# Designing a minibinder for an ArsR family regulator

The target is a bacterial ArsR family transcriptional regulator.

Target sequence: MPQTLDDVARTDVPVEPEPTTQPAGAAEAAAREAAACLFHGFGDRSRLAIVQHLVIGEHRVVDLTAHLGLAQSTVSKHLACLLDCGIVTVRAQGRASVFALAHPAATLELLSAAERLLGLTGDAVVLCPRYGSTTMDEGVAS

Starting binder sequence: MTLYEEARERKRRTWEEYPPINDETQELRMDYGFVFMTQLRKIEKAERAGDPAAERLAREFDELLEAYREYYEELR

All structures and binding outcomes here are computed predictions rather than measurements.

## Where helices 2 and 3 meet the target

Problem: Round 1 makes the binder substitutions Val35Tyr and Leu64Pro. Val35 rests against target Ala92, which Leu64 only grazes. What happens?

Solution: The pair is predicted to be severely damaging, and no reliable complex emerges. Tyrosine may crowd the site and proline may disrupt helix 3, but their effects cannot be separated.

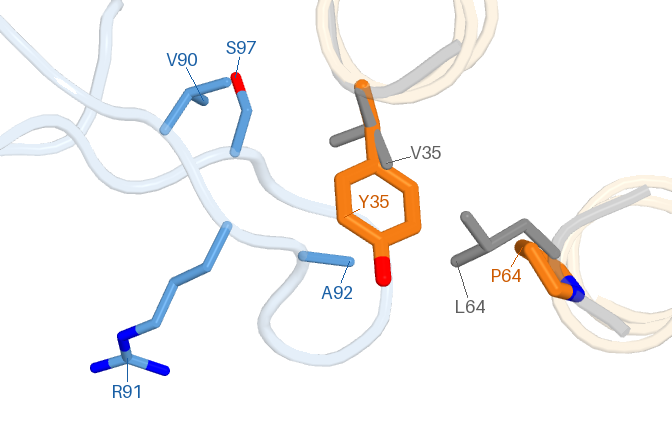
Val35Tyr and Leu64Pro on the earlier pose near Val90 and Ala92, with old side chains gray, new ones orange and target residues blue. Here and below, any dashes link polar atoms that lie close in one sampled model; the text follows the consensus of the predictions, so the two can differ.

Problem: Binder Phe34 nestles among target Val61, Ser76, Leu79, Ala80, Leu83, Val90 and Phe99. How does Phe34Val fare in round 2?

Solution: It underperforms badly in silico, leaving the binder's placement uncertain. Valine is probably too small to fill this largely hydrophobic pocket.

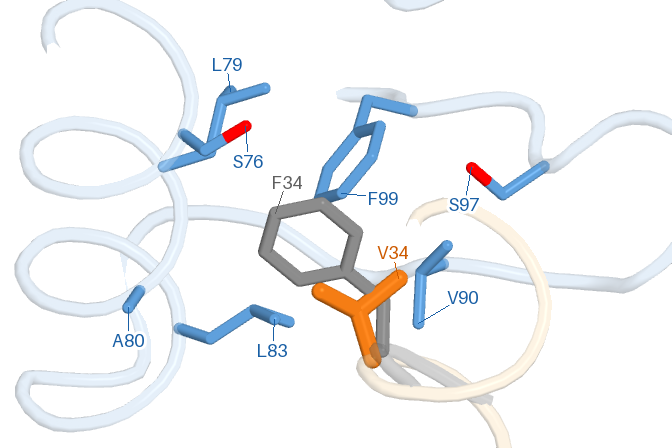
Phe34Val on the earlier pose, among target Leu79, Leu83, Val90 and Phe99.

Problem: Binder Glu74, on helix 3, forms a salt bridge with target Arg95. What does Glu74Tyr do in round 3?

Solution: It is predicted to diminish binding. The pose shifts and tyrosine merely brushes Arg95, suggesting that a neutral ring is a poor replacement for the charge pair.

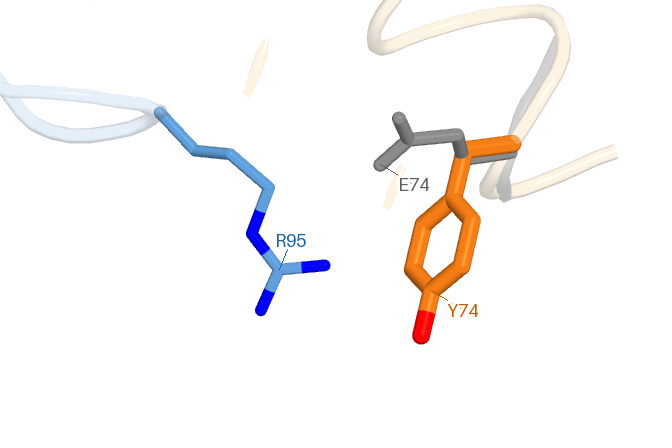
Glu74Tyr beside target Arg95, with the old binder laid onto the new pose.

Problem: Round 4 tries Thr38Ala on helix 2, where the threonine leans on target Val90. What follows?

Solution: The variant outperforms the start in silico and becomes the working design. Ala38 only skims target Leu83 and Val90. Alanine favors helices, and dropping a polar, branched side chain may help the binder settle against this hydrophobic patch.

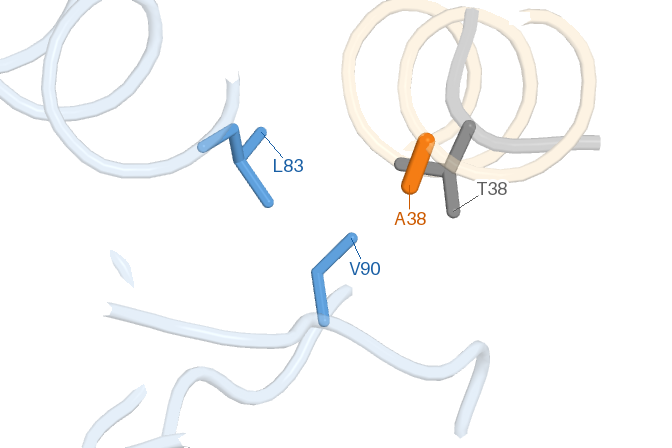
Thr38Ala next to target Leu83 and Val90.

## Helix 3 and the target loop

Problem: Round 5 combines Leu64Asp and Tyr71Glu. Binder Leu64 grazes target Ala92, while Tyr71 lies against the Gly94–Arg95 loop. How do two acids fare?

Solution: They are predicted to diminish binding sharply, and no dependable pose is found. Losing the ring or placing charge at a hydrophobic position could each be responsible.

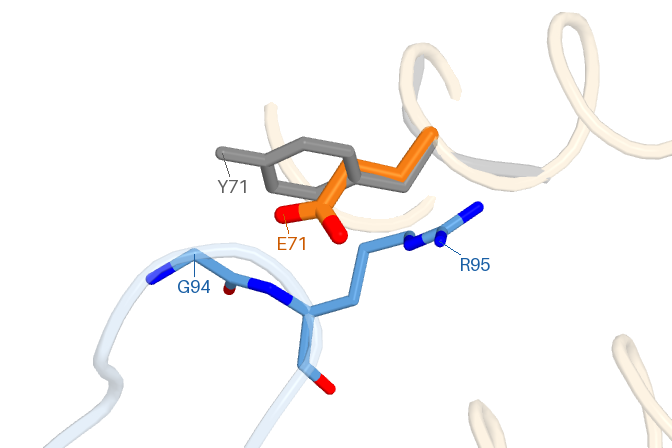
Tyr71Glu on the earlier pose, beside target Gly94 and Arg95.

Problem: Round 6 changes that same loop-facing tyrosine alone, with Tyr71Thr. What is the result?

Solution: The variant falls far below the working design in silico. Thr71 hardly reaches target Arg95, and binder Tyr32 stops resting against it too. A broad ring at 71 seems to support the contacts around the loop.

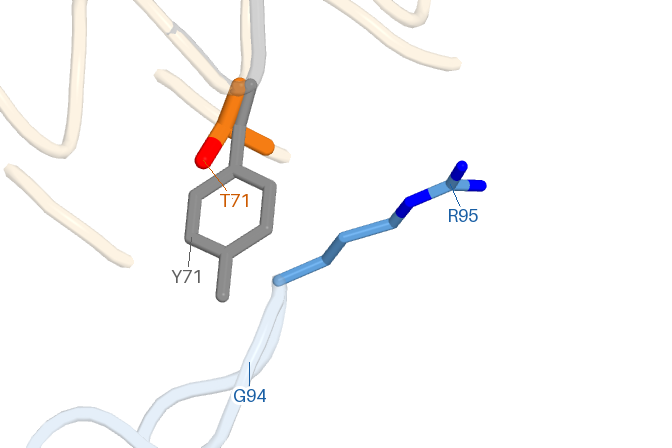
Tyr71Thr beside target Gly94 and Arg95.

## Along helix 2

Problem: Round 7 pairs Phe34Ile with Met37Glu. Binder Phe34 fills the pocket, and Met37 now contacts target Ala80, Leu83 and Asp84. What is expected?

Solution: The pair is predicted to be damaging. Ile34 reaches only target Val90 and Phe99, Glu37 makes no lasting contact, and binder Met30 leaves target Val61. An underfilled pocket and repulsion from Asp84 are both plausible causes.

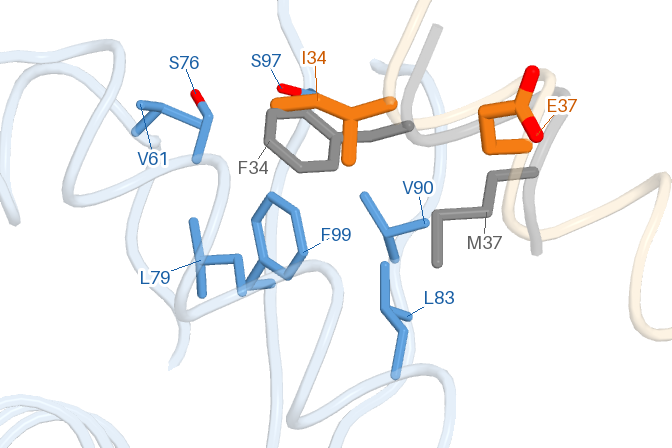
Phe34Ile and Met37Glu near target Leu83, Val90 and Phe99.

Problem: Binder Leu28 touches target Arg95, and Val35 touches Ala92. How do Leu28Glu and Val35Phe perform in round 8?

Solution: Together they greatly underperform in silico. Glu28 gains a salt bridge to Arg95, Phe35 spreads over target Val90, Ala92 and Ser97, and binder Arg41 reaches target Gly86. However, binder Tyr32 loses the loop and Met30 loses Val61, which apparently outweighs the gains.

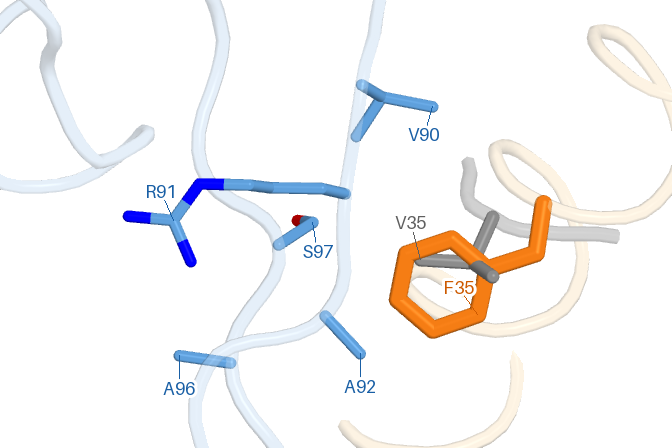
Val35Phe near target Val90, Ala92 and Ser97.

Problem: Round 9 tests Val35Phe alone at the position facing target Ala92. What changes?

Solution: Predicted binding falls, though less steeply, so Glu28 probably added to the previous loss. Phe35 contacts target Val90, Arg91, Ala92 and Ser97, and binder Asp31 meets Arg95. Yet Tyr32 again loses the loop, and Phe34 loses Val61. The bulky ring may wedge its neighbors out of place.

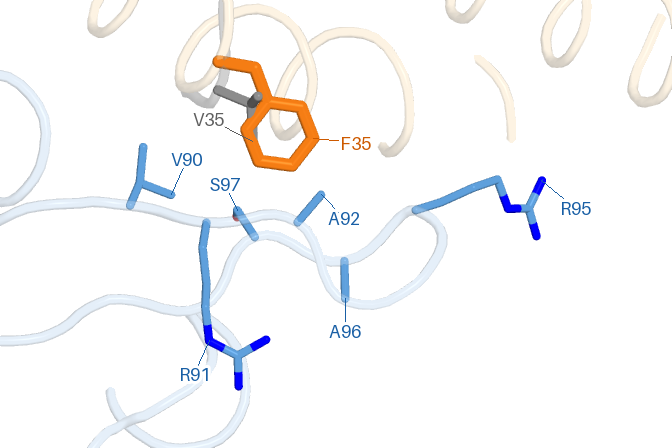
Val35Phe with target Val90, Arg91, Ala92 and Ser97.

Problem: Binder Tyr32 hydrogen-bonds to target Gly94's backbone and lies against Arg95. Binder Arg41 now touches target Asp84 and bonds to its backbone. What do Tyr32Asp and Arg41Trp do in round 10?

Solution: The prediction is a severe loss, with no trustworthy placement. Both hydrogen-bonding side chains are replaced at once, so neither substitution can be singled out.

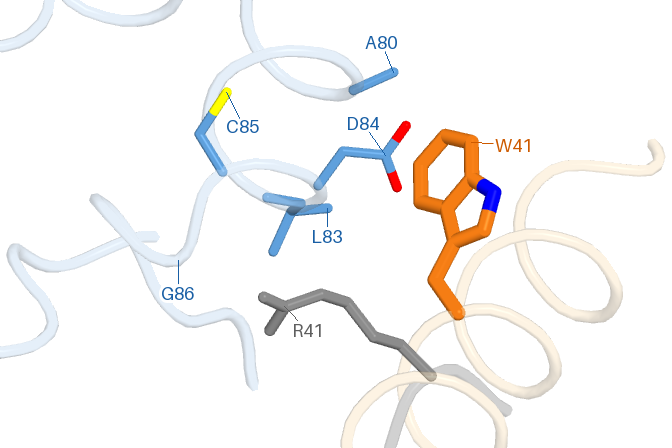
Arg41Trp on the earlier pose, near target Leu83, Asp84 and Gly86.

Problem: Round 11 applies Tyr32Leu at the loop contact and Phe34Tyr in the pocket. How does the pair fare?

Solution: It is predicted to be highly damaging, and the complex cannot be modelled with confidence. Leucine lacks the hydroxyl that reached target Gly94, while Tyr34 would put one into hydrophobic surroundings. Either could be costly.

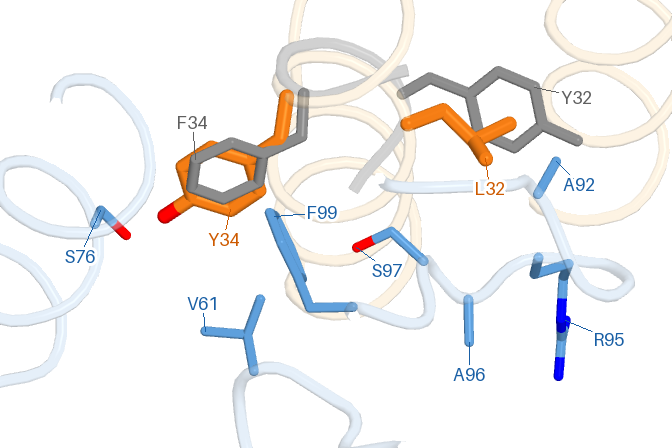
Phe34Tyr and Tyr32Leu on the earlier pose, near target Val61, Arg95 and Phe99.

Problem: Round 12 tries Arg41Gln, replacing the binder residue that bonds to target Asp84's backbone. What happens?

Solution: It is predicted to be tolerated, performing about the same, and the working design keeps Arg41. Gln41 only brushes target Leu83 and Asp84, so the lost bond appears to matter little.

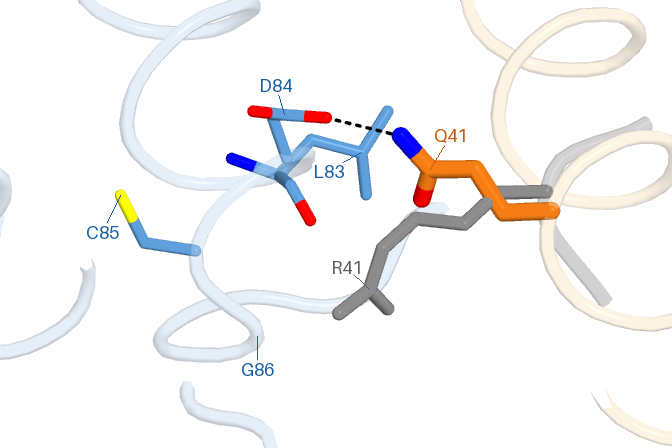
Arg41Gln beside target Leu83 and Asp84.

Problem: Binder Asp31 touches target Ala96 and Ser97, hydrogen-bonding to the serine's backbone and side chain. Met37 covers target Ala80, Leu83 and Asp84. What do Asp31Glu and Met37Glu yield in round 13?

Solution: The variant underperforms heavily in silico and adopts a different pose. Glu31 touches target Val61 instead, and Glu37 again finds no stable partner. An acid near Asp84 may be unwelcome, but this round cannot apportion the loss.

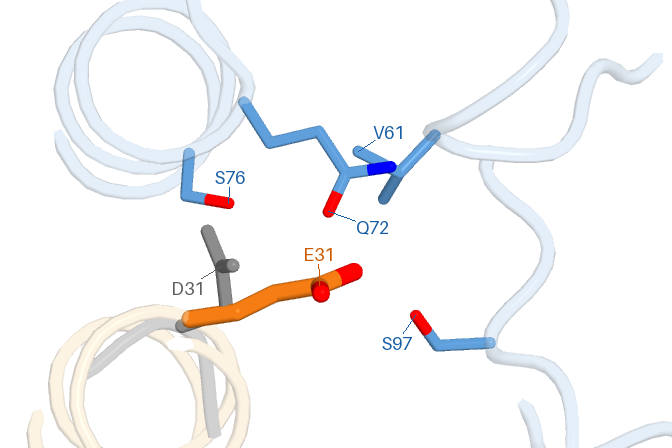
Asp31Glu near target Val61 and Ser97, with the old binder laid onto the new pose.

Problem: Round 14 isolates Phe34Ile in the hydrophobic pocket. How does it compare with the working design?

Solution: It is predicted to diminish binding. As in round 7, Ile34 retains only target Val90 and Phe99, and binder Met30 loses Val61. Hydrophobicity alone seems insufficient without the ring's reach and shape.

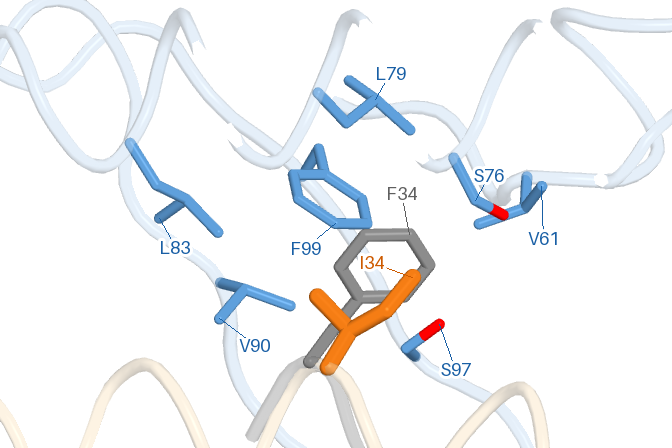
Phe34Ile among target Val61, Leu79, Val90 and Phe99.

## Around target Arg95 and Ser97

Problem: Binder Leu28 rests against target Arg95. What does Leu28Phe bring in round 15?

Solution: It underperforms in silico. Phe28 still lies against Arg95, so the contacts do not explain the decline.

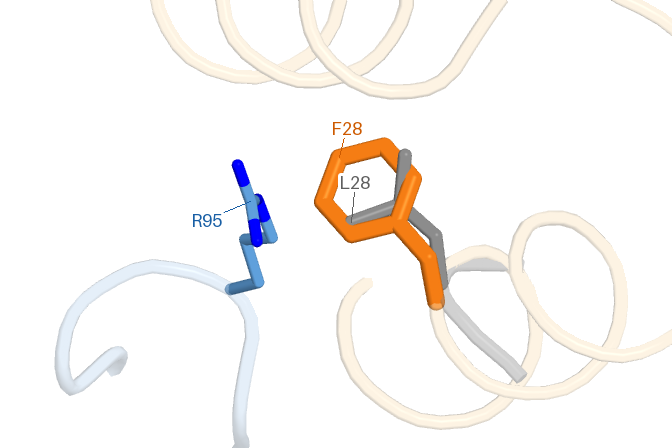
Leu28Phe beside target Arg95.

Problem: Round 16 combines Asp31Glu with Ala67Met. Binder Asp31 bonds to target Ser97 and touches Ala96, while Ala67 on helix 3 has no persistent target contact. What results?

Solution: The pair is predicted to boost binding and enters the working design, joining Ala38. Glu31 keeps the Ser97 bonds and Ala96 contact and extends to Arg95, while Met67 grazes target Ala92. Either longer side chain may help. Glu31's fit here also points toward Glu37 as the trouble in round 13.

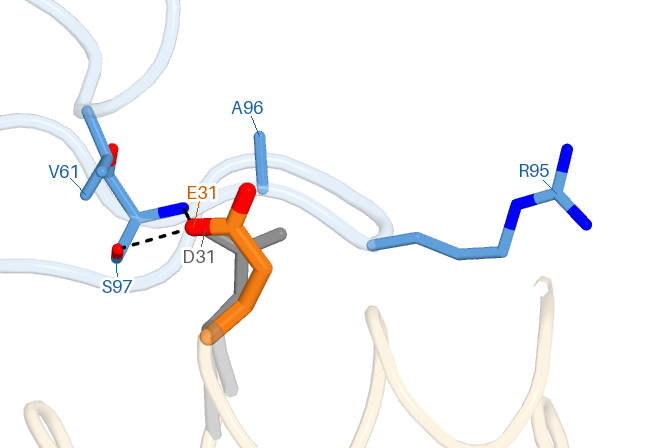
Asp31Glu near target Arg95, Ala96 and Ser97.

Problem: Round 17 pairs Glu31Asn with Phe34Ile. Binder Glu31 spans target Arg95 to Ser97, and Phe34 occupies the pocket. What is the outcome?

Solution: The combination is predicted to be damaging. Asn31 preserves the Ser97 bonds and adds one to Arg95's backbone, but Ile34 reaches only target Ser76, Val90 and Phe99, and binder Met37 loses Asp84. Given round 14, isoleucine is the likelier cause.

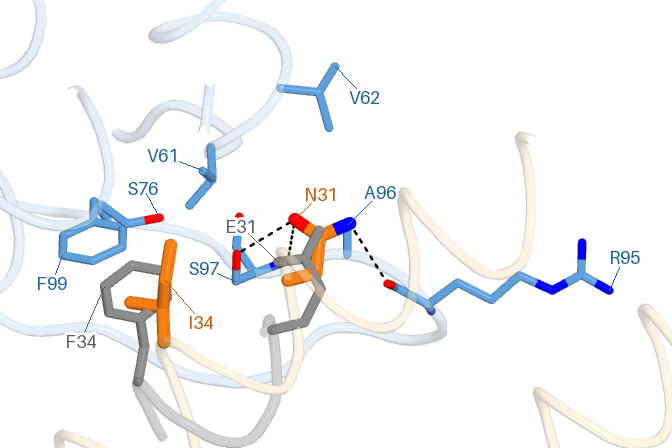
Phe34Ile and Glu31Asn near target Ser76, Arg95, Ser97 and Phe99.

Problem: Round 18 pairs Glu31Asn, at the Ser97 contact, with Tyr71Phe, whose tyrosine lies against target Gly94 and Arg95. How do they fare?

Solution: They are predicted to be tolerated, with no real change, so the working design stands. Asn31 bonds to Ser97 and Arg95's backbone, and Phe71 keeps both loop contacts. The ring at 71 appears to matter more than its hydroxyl.

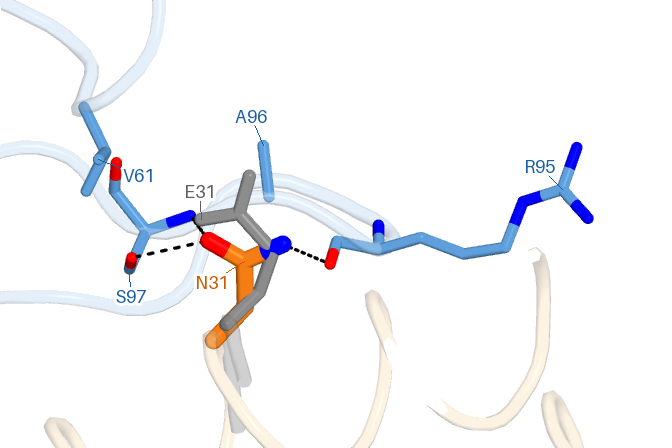
Glu31Asn near target Arg95, Ala96 and Ser97.

## What the target asks of a binder

The best design carries Asp31Glu, Thr38Ala and Ala67Met. It far outperforms the start in silico, and its interface is predicted with confidence.

Final binder sequence: MTLYEEARERKRRTWEEYPPINDETQELRMEYGFVFMAQLRKIEKAERAGDPAAERLAREFDELLEMYREYYEELR

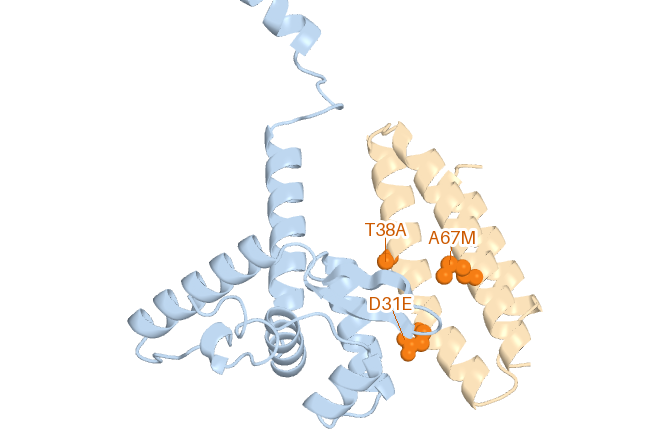
The final complex, with the target pale blue, the binder pale orange and side chains that differ from the start as orange spheres.

The predictions favor phenylalanine at binder position 34, filling the pocket lined by target Val61, Leu79, Leu83, Val90 and Phe99. Around it, they favor methionines at 30 and 37, a compact valine at 35 and alanine at 38.

At the target's Gly94–Ser97 stretch, they favor a hydrogen-bonding residue at binder 31, such as glutamate or asparagine, and an aromatic ring at 71. Tyr32, Leu28 and Glu74 are best retained, although Tyr32 is never changed alone. Met67 accompanies a predicted gain without being tested separately, and position 41 accepts glutamine as well as arginine.

The predictions argue against smaller branched side chains at 34 or 71, aromatic bulk at 28, 35 or 74 and, less certainly, an acid at 37. New contacts that come at the expense of the pocket or the loop are not expected to strengthen binding.